Antibody Fv variants against a Bacillota EF-Tu/EF1A C-terminal domain protein

The starting design was a 225-residue antibody Fv, modelled with both chains against a loop-rich face of a translation elongation factor EFTu/EF1A C-terminal domain-containing protein from Bacillota. All structures and binding outcomes here were predicted, not measured.

Target sequence: MLLLEAEIYLHKPSDSASALKNDLETRHIIRPSINFGNDQLFSGDIWALHQEKMFYRGVNYTVLIKMPTIESEAFESIGRFVRPGNSFRIQTGLRVIGTGTIKDYIYEE

Starting design: VH: QITLKESGPTLVKPTQTLTLTCTVSGFSVKNADVHWIRQPPGKALEWLGVIEWNGKTEYNAAFMSRLTITKDNSKNQVVLTMNNMDPVDTATYYCARANDLSFALEYWGQGTLVTVSS VL: DIQMTQSPSSLSASVGDRVTITCKASQDIHHKLAWYQQKPGKAPKLLIYDTDLRRTGVPDRFSGSGYGTDFTFTISSLQPEDIATYFCQQYHGLSLTFGQGTKLEIK

A model of the two together, with the target as the first chain:
Amino acid sequence: MLLLEAEIYLHKPSDSASALKNDLETRHIIRPSINFGNDQLFSGDIWALHQEKMFYRGVNYTVLIKMPTIESEAFESIGRFVRPGNSFRIQTGLRVIGTGTIKDYIYEE
Amino acid sequence: QITLKESGPTLVKPTQTLTLTCTVSGFSVKNADVHWIRQPPGKALEWLGVIEWNGKTEYNAAFMSRLTITKDNSKNQVVLTMNNMDPVDTATYYCARANDLSFALEYWGQGTLVTVSS
Amino acid sequence: DIQMTQSPSSLSASVGDRVTITCKASQDIHHKLAWYQQKPGKAPKLLIYDTDLRRTGVPDRFSGSGYGTDFTFTISSLQPEDIATYFCQQYHGLSLTFGQGTKLEIK
């Protein structure tokens, strides 16, 4: 399982035509796809770190992303992209809804 | 209460154009993605297309040459137009609203049966 | 288009039985898979989305699992009101596609 601490930004409608229609409530499971830049998509559950109740579009948040489907073989294939300072895209299906920057990570077997 | 309701003719002759209207309540079509899906009697569901909140459309390639989806934000309506109807197009037609994040089809209309026959 | 192949096409089970339905995608759809229930003469009803997330109000006996191309829907203890057709649907691609359905009957 890959665990990310990241800064994320959900696009506003003025930033992108593919922006979400609404801000996200943190009481619900938020499970987008994460694209590290190798065109592979991985499921990730986004969790608030500072008890935020909402993730507003157009606002930066530091979050935890839990990615339980990344096992050792997948992590080896993406390891060069998973580094502090590297950016990633946040998607739902093929639709890009935001971006993030990796602050730290832990891979647990 | 979020609801969708399909309305239009229940009988259409071959070669005619079908026009169905989806009237929604409890939300605005300017803030939602609305899909059209059909189901021939006893058969699988077939996705026809979507009109997104911003007016962008996507169509199933099998139907795109004769299918148009439009909307009227002021009337809170989405309109399906399908040209050159054939007896194989006999089906129950549904409109449905996608969830804002997951894009799963969360709310469905009751459906309307359209029969294509001479 | 992404093809969805569902098994079995029909199934009979007794009340209290564990029921399992599978769905296979022709290409990787990650977690973007939903399960619907459709009772005769009614519109489809979303039960499970994003592989394993139950919609609010859906009983715990309904569950989903899988990732990528192979997905499973389970009813842990079949109830009489569960008689319906069940189908999967992918929404990873631009075009949505449905499985052909599994008709579930009580013995």

Numbering runs sequentially along each chain and follows no antibody scheme. In the heavy chain, Asp33 formed salt bridges with target Lys21 and Arg95, with Trp53 also beside that lysine. Asp100, Leu101 and Phe103 of CDR-H3 reached from the target's Leu20–Leu24 loop across to its Thr92 and Arg95. In the light chain, His31, Asp50, Asp52 and Leu53 gathered around target Arg31. Light His30, Lys32, Tyr67 and His92 met target Leu41, Thr92, Thr69 and Gly93, respectively. This design served as the first lead.

1. Heavy W53Q + light L53W. Heavy Trp53, in CDR-H2, rested against target Pro13 and Lys21, and light Leu53, in CDR-L2, against target Ile29 and Arg31. The candidate's engagement with the target was predicted to fade, and the starting design remained the lead. The complex could not be modelled reliably, and the loss could not be assigned to either mutation alone.

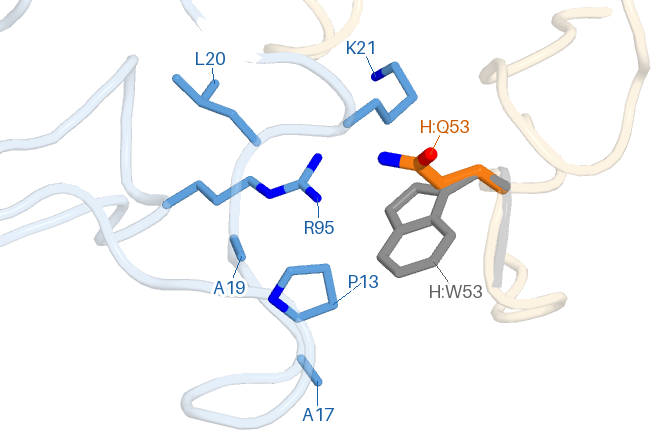
Heavy W53Q laid onto the starting pose near target Pro13 and Lys21, with the old side chain gray, the new one orange and target residues blue. In every panel, a dashed line is a polar contact in that particular model; the discussion ignores those that don't recur across predictions.

2. Heavy W53S. The same tryptophan, against target Pro13 and Lys21, became a small polar residue. In predicted binding this was a large improvement over the current lead, and it was carried forward. Ser53 still touched target Lys21, while heavy Asp100 gained contact with target Leu20 and hydrogen bonds to the backbone of Lys21 and Asn22. Heavy Leu101 lost its packing with target Leu24, as did light His92 with target Gly93. Removing the bulky ring may have let CDR-H3 settle more closely against the target loop.

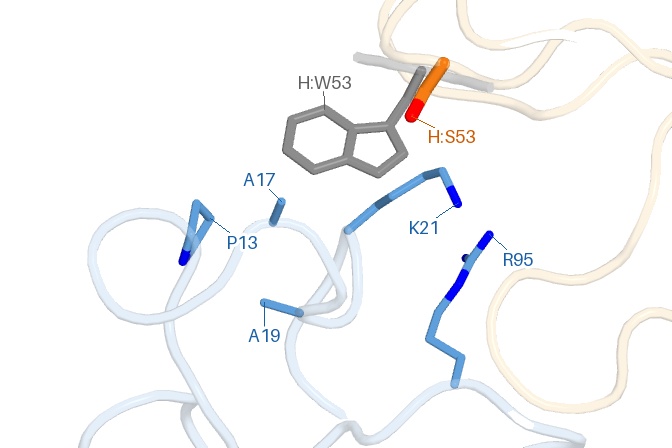
Heavy W53S with target Pro13, Ala17, Ala19, Lys21 and Arg95.

3. Heavy F103P. Phe103, in CDR-H3, lay against target Thr92 and Arg95. Adding this mutation was predicted to make binding tighter, and the candidate became the current lead. Pro103 only grazed target Thr92, but heavy Asp100 gained a salt bridge and a backbone hydrogen bond with target Arg95. Asp100 also gave up a hydrogen bond to target Asn22, and a salt bridge from heavy Glu52 to target Arg95 disappeared. Proline, smaller and more restrictive of the backbone, perhaps helped the aspartate pair with the arginine.

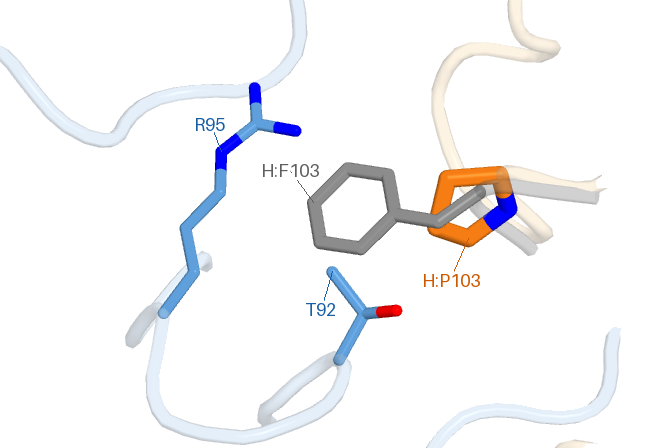
Heavy F103P beside target Thr92 and Arg95.

4. Light D50E. Asp50, in CDR-L2, made a backbone hydrogen bond with target Arg31. With glutamate there, computed affinity fell sharply, and the mutation was dropped. No dependable binding geometry emerged. Since the charge was unchanged, the extra methylene may have been hard to fit among the residues surrounding the arginine.

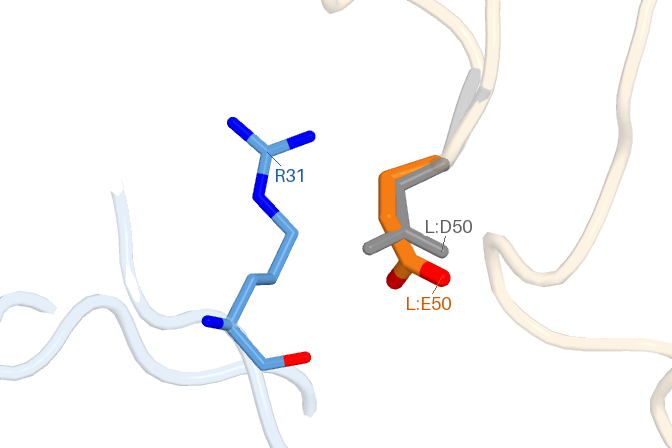
Light D50E overlaid on the lead's pose, with target Arg31.

5. Heavy L101R. Leu101, in CDR-H3, sat among target Leu20, Leu24 and Ile30 in the current lead and made a backbone hydrogen bond with target Thr92. The candidate was predicted to bind far less strongly than the lead and was set aside. Its placement on the target was uncertain. A long, charged side chain probably suited this hydrophobic patch poorly, since burying a charge without a partner is costly.

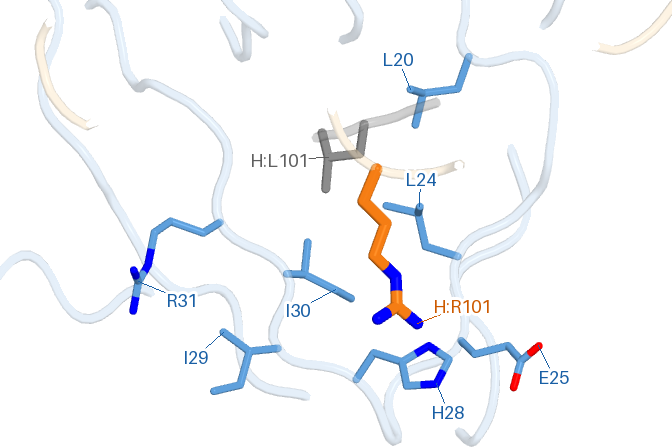
Heavy L101R laid onto the lead's pose among target Leu20, Leu24, Ile30 and Arg31.

6. Heavy S53Y. Ser53 was in contact with target Lys21. What followed for modelled binding was impairment, so serine stayed. Tyr53 also lay against Lys21, and the contacts alone did not explain the difference. Taken with the earlier tryptophan, the result suggested that a large aromatic ring was a burden here.

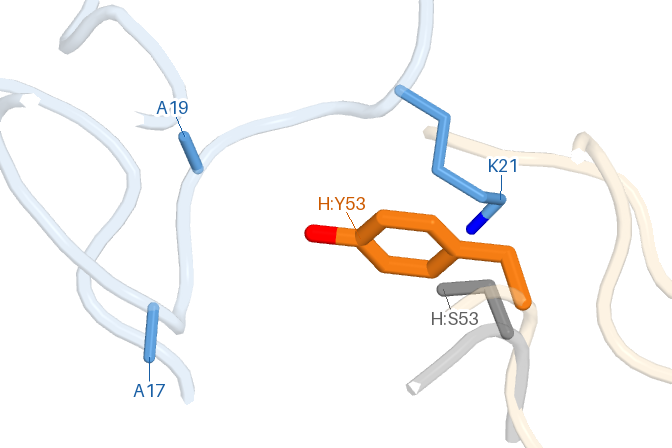
Heavy S53Y with target Ala17, Ala19 and Lys21.

7. Heavy N31F. Asn31, in CDR-H1, made only glancing contact with target Lys21. The candidate's engagement was predicted to fade severely, and the lead was kept. No trustworthy complex was obtained, and the slight original contact did not account for so large a loss. An effect on the shape of CDR-H1 was one possibility.

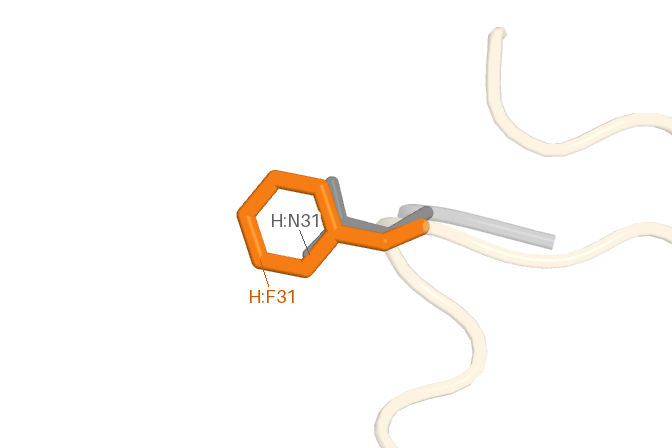
Heavy N31F overlaid on the lead's pose, with no target residue close enough to be drawn.

8. Heavy L101G. This removed the side chain that nestled against target Leu20, Leu24 and Ile30. In predicted binding it was a long step backward from the current lead, and leucine was retained. The new contacts could not be established. Glycine offers almost no hydrophobic surface and loosens a loop, so this result and the arginine result both pointed to a need for nonpolar bulk.

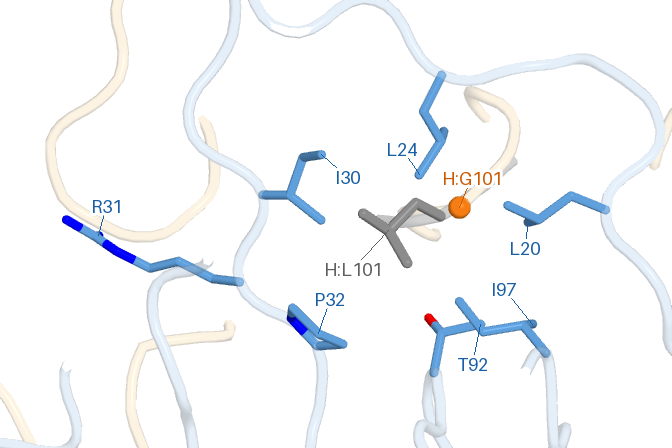
Heavy L101G with target Leu20, Leu24, Ile30, Thr92 and Ile97.

9. Heavy D100W. Asp100 touched target Leu20 and Lys21, hydrogen-bonded to the backbone of Lys21 and Asn22, and formed salt bridges with Lys21 and Arg95. It also had a backbone hydrogen bond with that arginine. Introducing tryptophan was predicted to make binding much weaker, and the lead stood. The candidate had no well-defined position on the target. A large neutral ring could not replace the salt bridges and may also have crowded the loop.

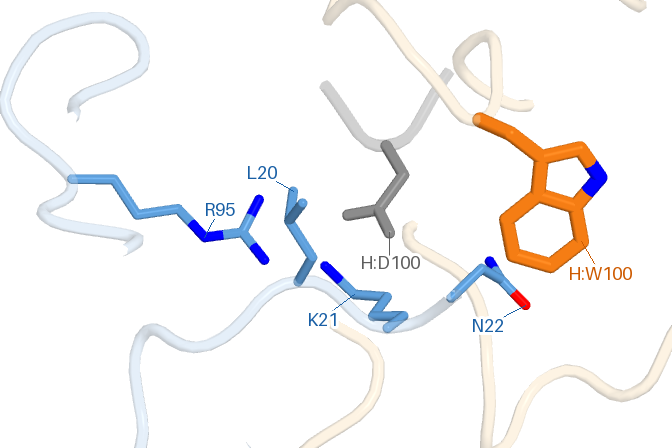
Heavy D100W laid onto the lead's pose, with target Leu20, Lys21, Asn22 and Arg95.

10. Heavy D100S + light L53D. Heavy Asp100 bridged target Lys21 and Arg95, while light Leu53 leaned on target Ile29 and Arg31. With both mutations, computed affinity fell steeply, and neither was kept. The binding arrangement was unresolved. One mutation removed a charge and the other a nonpolar contact, and this candidate could not separate their effects.

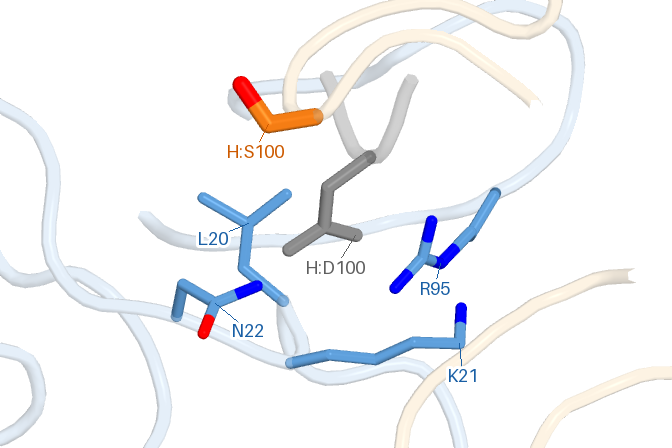
Heavy D100S from the double mutant, overlaid on the lead's pose near target Lys21, Asn22 and Arg95.

11. Heavy D100S. The aspartate between target Lys21 and Arg95 was now replaced on its own. This candidate was predicted to bind far less strongly than the current lead and was dropped. It too could not be placed reliably. Serine is small and can form hydrogen bonds, so lost charge was a likelier cause than crowding. Because this mutation sufficed for a large loss, the effect of light L53D remained unknown.

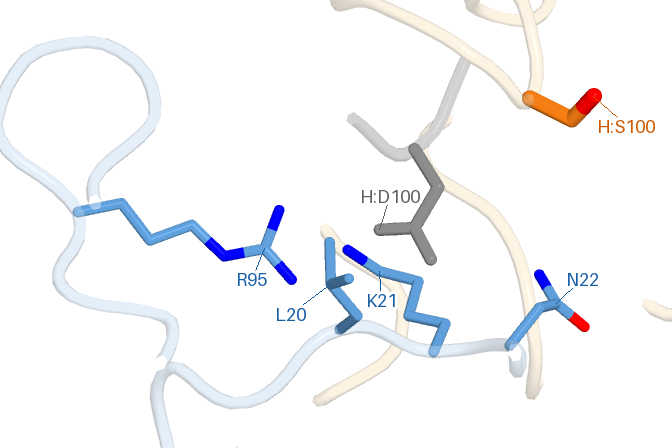
Heavy D100S alone, laid onto the lead's pose near target Leu20, Lys21, Asn22 and Arg95.

12. Heavy N31D + heavy D100K. Asn31 brushed target Lys21, and Asp100 paired with both that lysine and target Arg95. The predicted consequence for binding was severe impairment, leaving the lead unchanged. No convincing complex formed in the model. Lysine at heavy position 100 would probably repel the two basic target residues, though neither mutation was isolated.

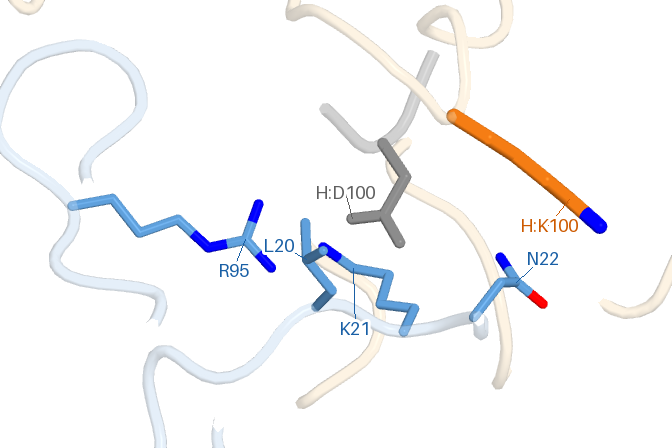
Heavy D100K overlaid on the lead's pose, with target Lys21, Asn22 and Arg95.

13. Light K32N + light H92W. Lys32, in CDR-L1, touched and hydrogen-bonded to target Thr92, while His92, in CDR-L3, only skimmed target Leu41, Gly93 and Leu94. The candidate's engagement was predicted to intensify, and both mutations entered the current lead. Trp92 packed against all three residues that histidine had skimmed. Asn32 held no steady target contact, and heavy Asp100 lost its backbone hydrogen bond with target Arg95. Better coverage of a nonpolar patch by the broad indole ring was a plausible explanation, but the gain belonged to the pair.

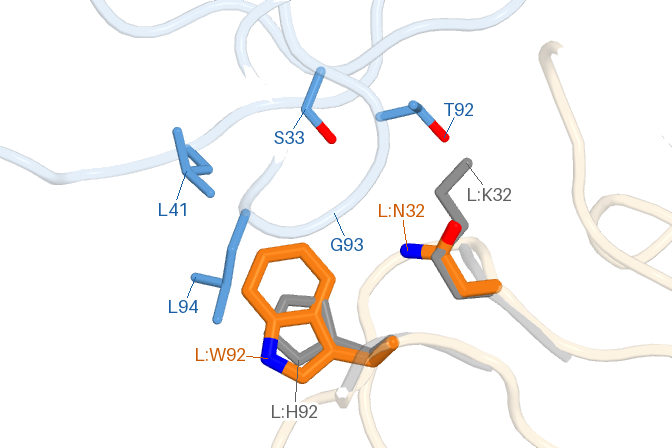
Light K32N + light H92W with target Ser33, Leu41, Thr92, Gly93 and Leu94.

14. Heavy D100Y. Asp100 still held its salt bridges to target Lys21 and Arg95 and its hydrogen bonds to the target loop's backbone. In predicted binding, tyrosine was a major step backward from the current lead and was not adopted. Tyr100 lay against target Lys21 and Asn22 and hydrogen-bonded to the backbone of target Asp23. These contacts apparently could not make up for the lost charge pairing.

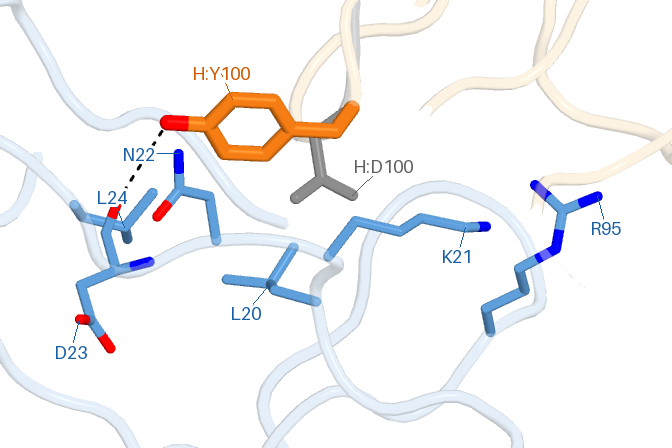
Heavy D100Y with target Lys21, Asn22, Asp23 and Arg95.

15. Light D52S + light L53N. In CDR-L2, Asp52 formed a salt bridge with target Arg31, and Leu53 rested against target Ile29 and Arg31. Adding the pair was predicted to make binding much weaker, and the lead was retained. Both new residues hydrogen-bonded to Arg31, Asn53 still touched Ile29, and heavy Asp100 regained its backbone hydrogen bond with target Arg95. Neutral hydrogen bonds seemed a poor exchange for a salt bridge and nonpolar packing, although each mutation's share was unknown.

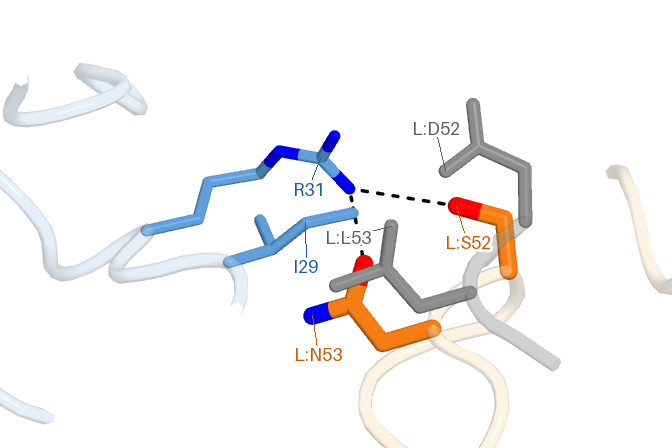
Light D52S + light L53N beside target Ile29 and Arg31.

16. Light L53Y. The leucine against target Ile29 and Arg31 was changed alone. With tyrosine there, computed affinity held about steady, and the lead kept leucine. Tyr53 contacted target His28 and Ile29, while light Tyr49 gained packing with target Ile29 and light Asp50 with target Arg31. The rearranged contacts appeared to be worth about as much as the old ones.

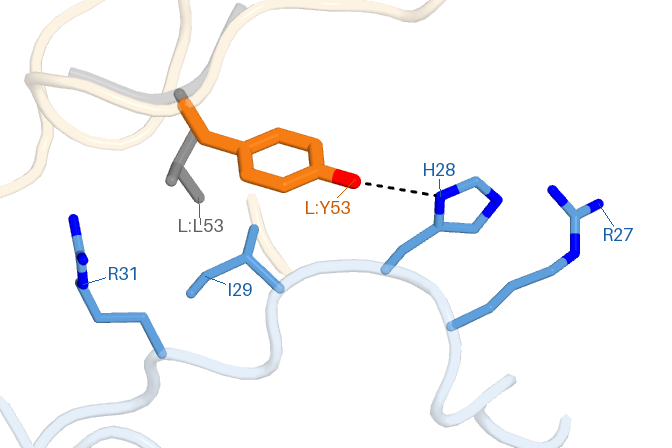
Light L53Y with target Arg27, His28, Ile29 and Arg31.

17. Heavy D100L. The aspartate linking target Lys21, Asn22 and Arg95 became a nonpolar residue of similar shape. The candidate was predicted to bind far less strongly than the current lead and was set aside. Its orientation on the target remained uncertain. Shape alone seemed insufficient, consistent with a need for the carboxylate.

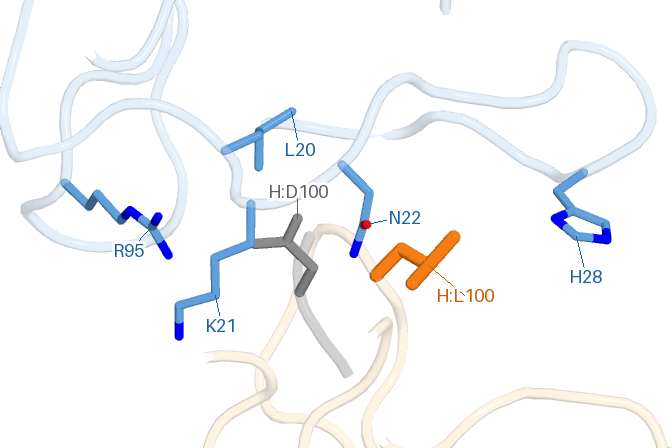
Heavy D100L laid onto the lead's pose, with target Leu20, Lys21, Asn22 and Arg95.

The best design overall was candidate 13, carrying heavy W53S + heavy F103P + light K32N + light H92W. Its predicted binding was far better than that of the starting design, and its interface was modelled with confidence.

Final design: VH: QITLKESGPTLVKPTQTLTLTCTVSGFSVKNADVHWIRQPPGKALEWLGVIESNGKTEYNAAFMSRLTITKDNSKNQVVLTMNNMDPVDTATYYCARANDLSPALEYWGQGTLVTVSS VL: DIQMTQSPSSLSASVGDRVTITCKASQDIHHNLAWYQQKPGKAPKLLIYDTDLRRTGVPDRFSGSGYGTDFTFTISSLQPEDIATYFCQQYWGLSLTFGQGTKLEIK

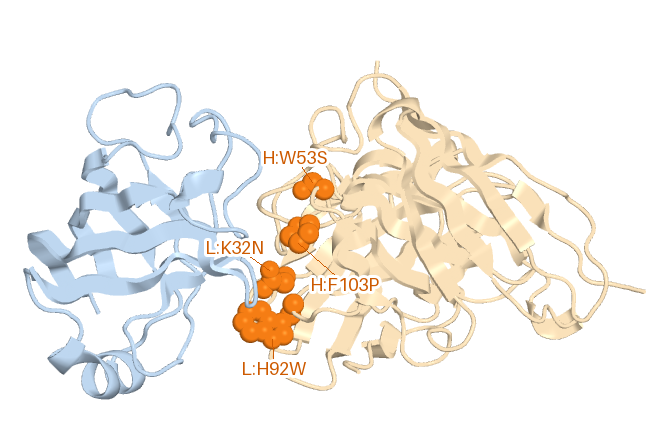
The whole final complex, with the target pale blue, the binder pale orange and the side chains that differ from the start as orange spheres.

In the heavy chain, the predictions favored an acidic residue and a hydrophobic residue side by side in CDR-H3. Asp100 paired with target Lys21 and Arg95, supported by heavy Asp33 at the lysine, while Leu101 covered target Leu20, Leu24 and Ile30. Nearby, serine was preferred to aromatic rings at heavy position 53, and proline to phenylalanine at heavy position 103, even though neither added direct contact.

In the light chain, the predictions favored keeping Asp50 and Asp52 at target Arg31, with leucine or tyrosine at position 53 against target Ile29. The case for Asp52 rested on its salt bridge and a double mutation. Trp92 over target Leu41, Gly93 and Leu94 was favored in combination with light Asn32. The changes to avoid, by these predictions, were a neutral or positive residue at heavy 100, arginine or glycine at heavy 101, aromatic bulk at heavy 31 or 53, a longer acid at light 50, and neutral polar residues at light 52 and 53 together.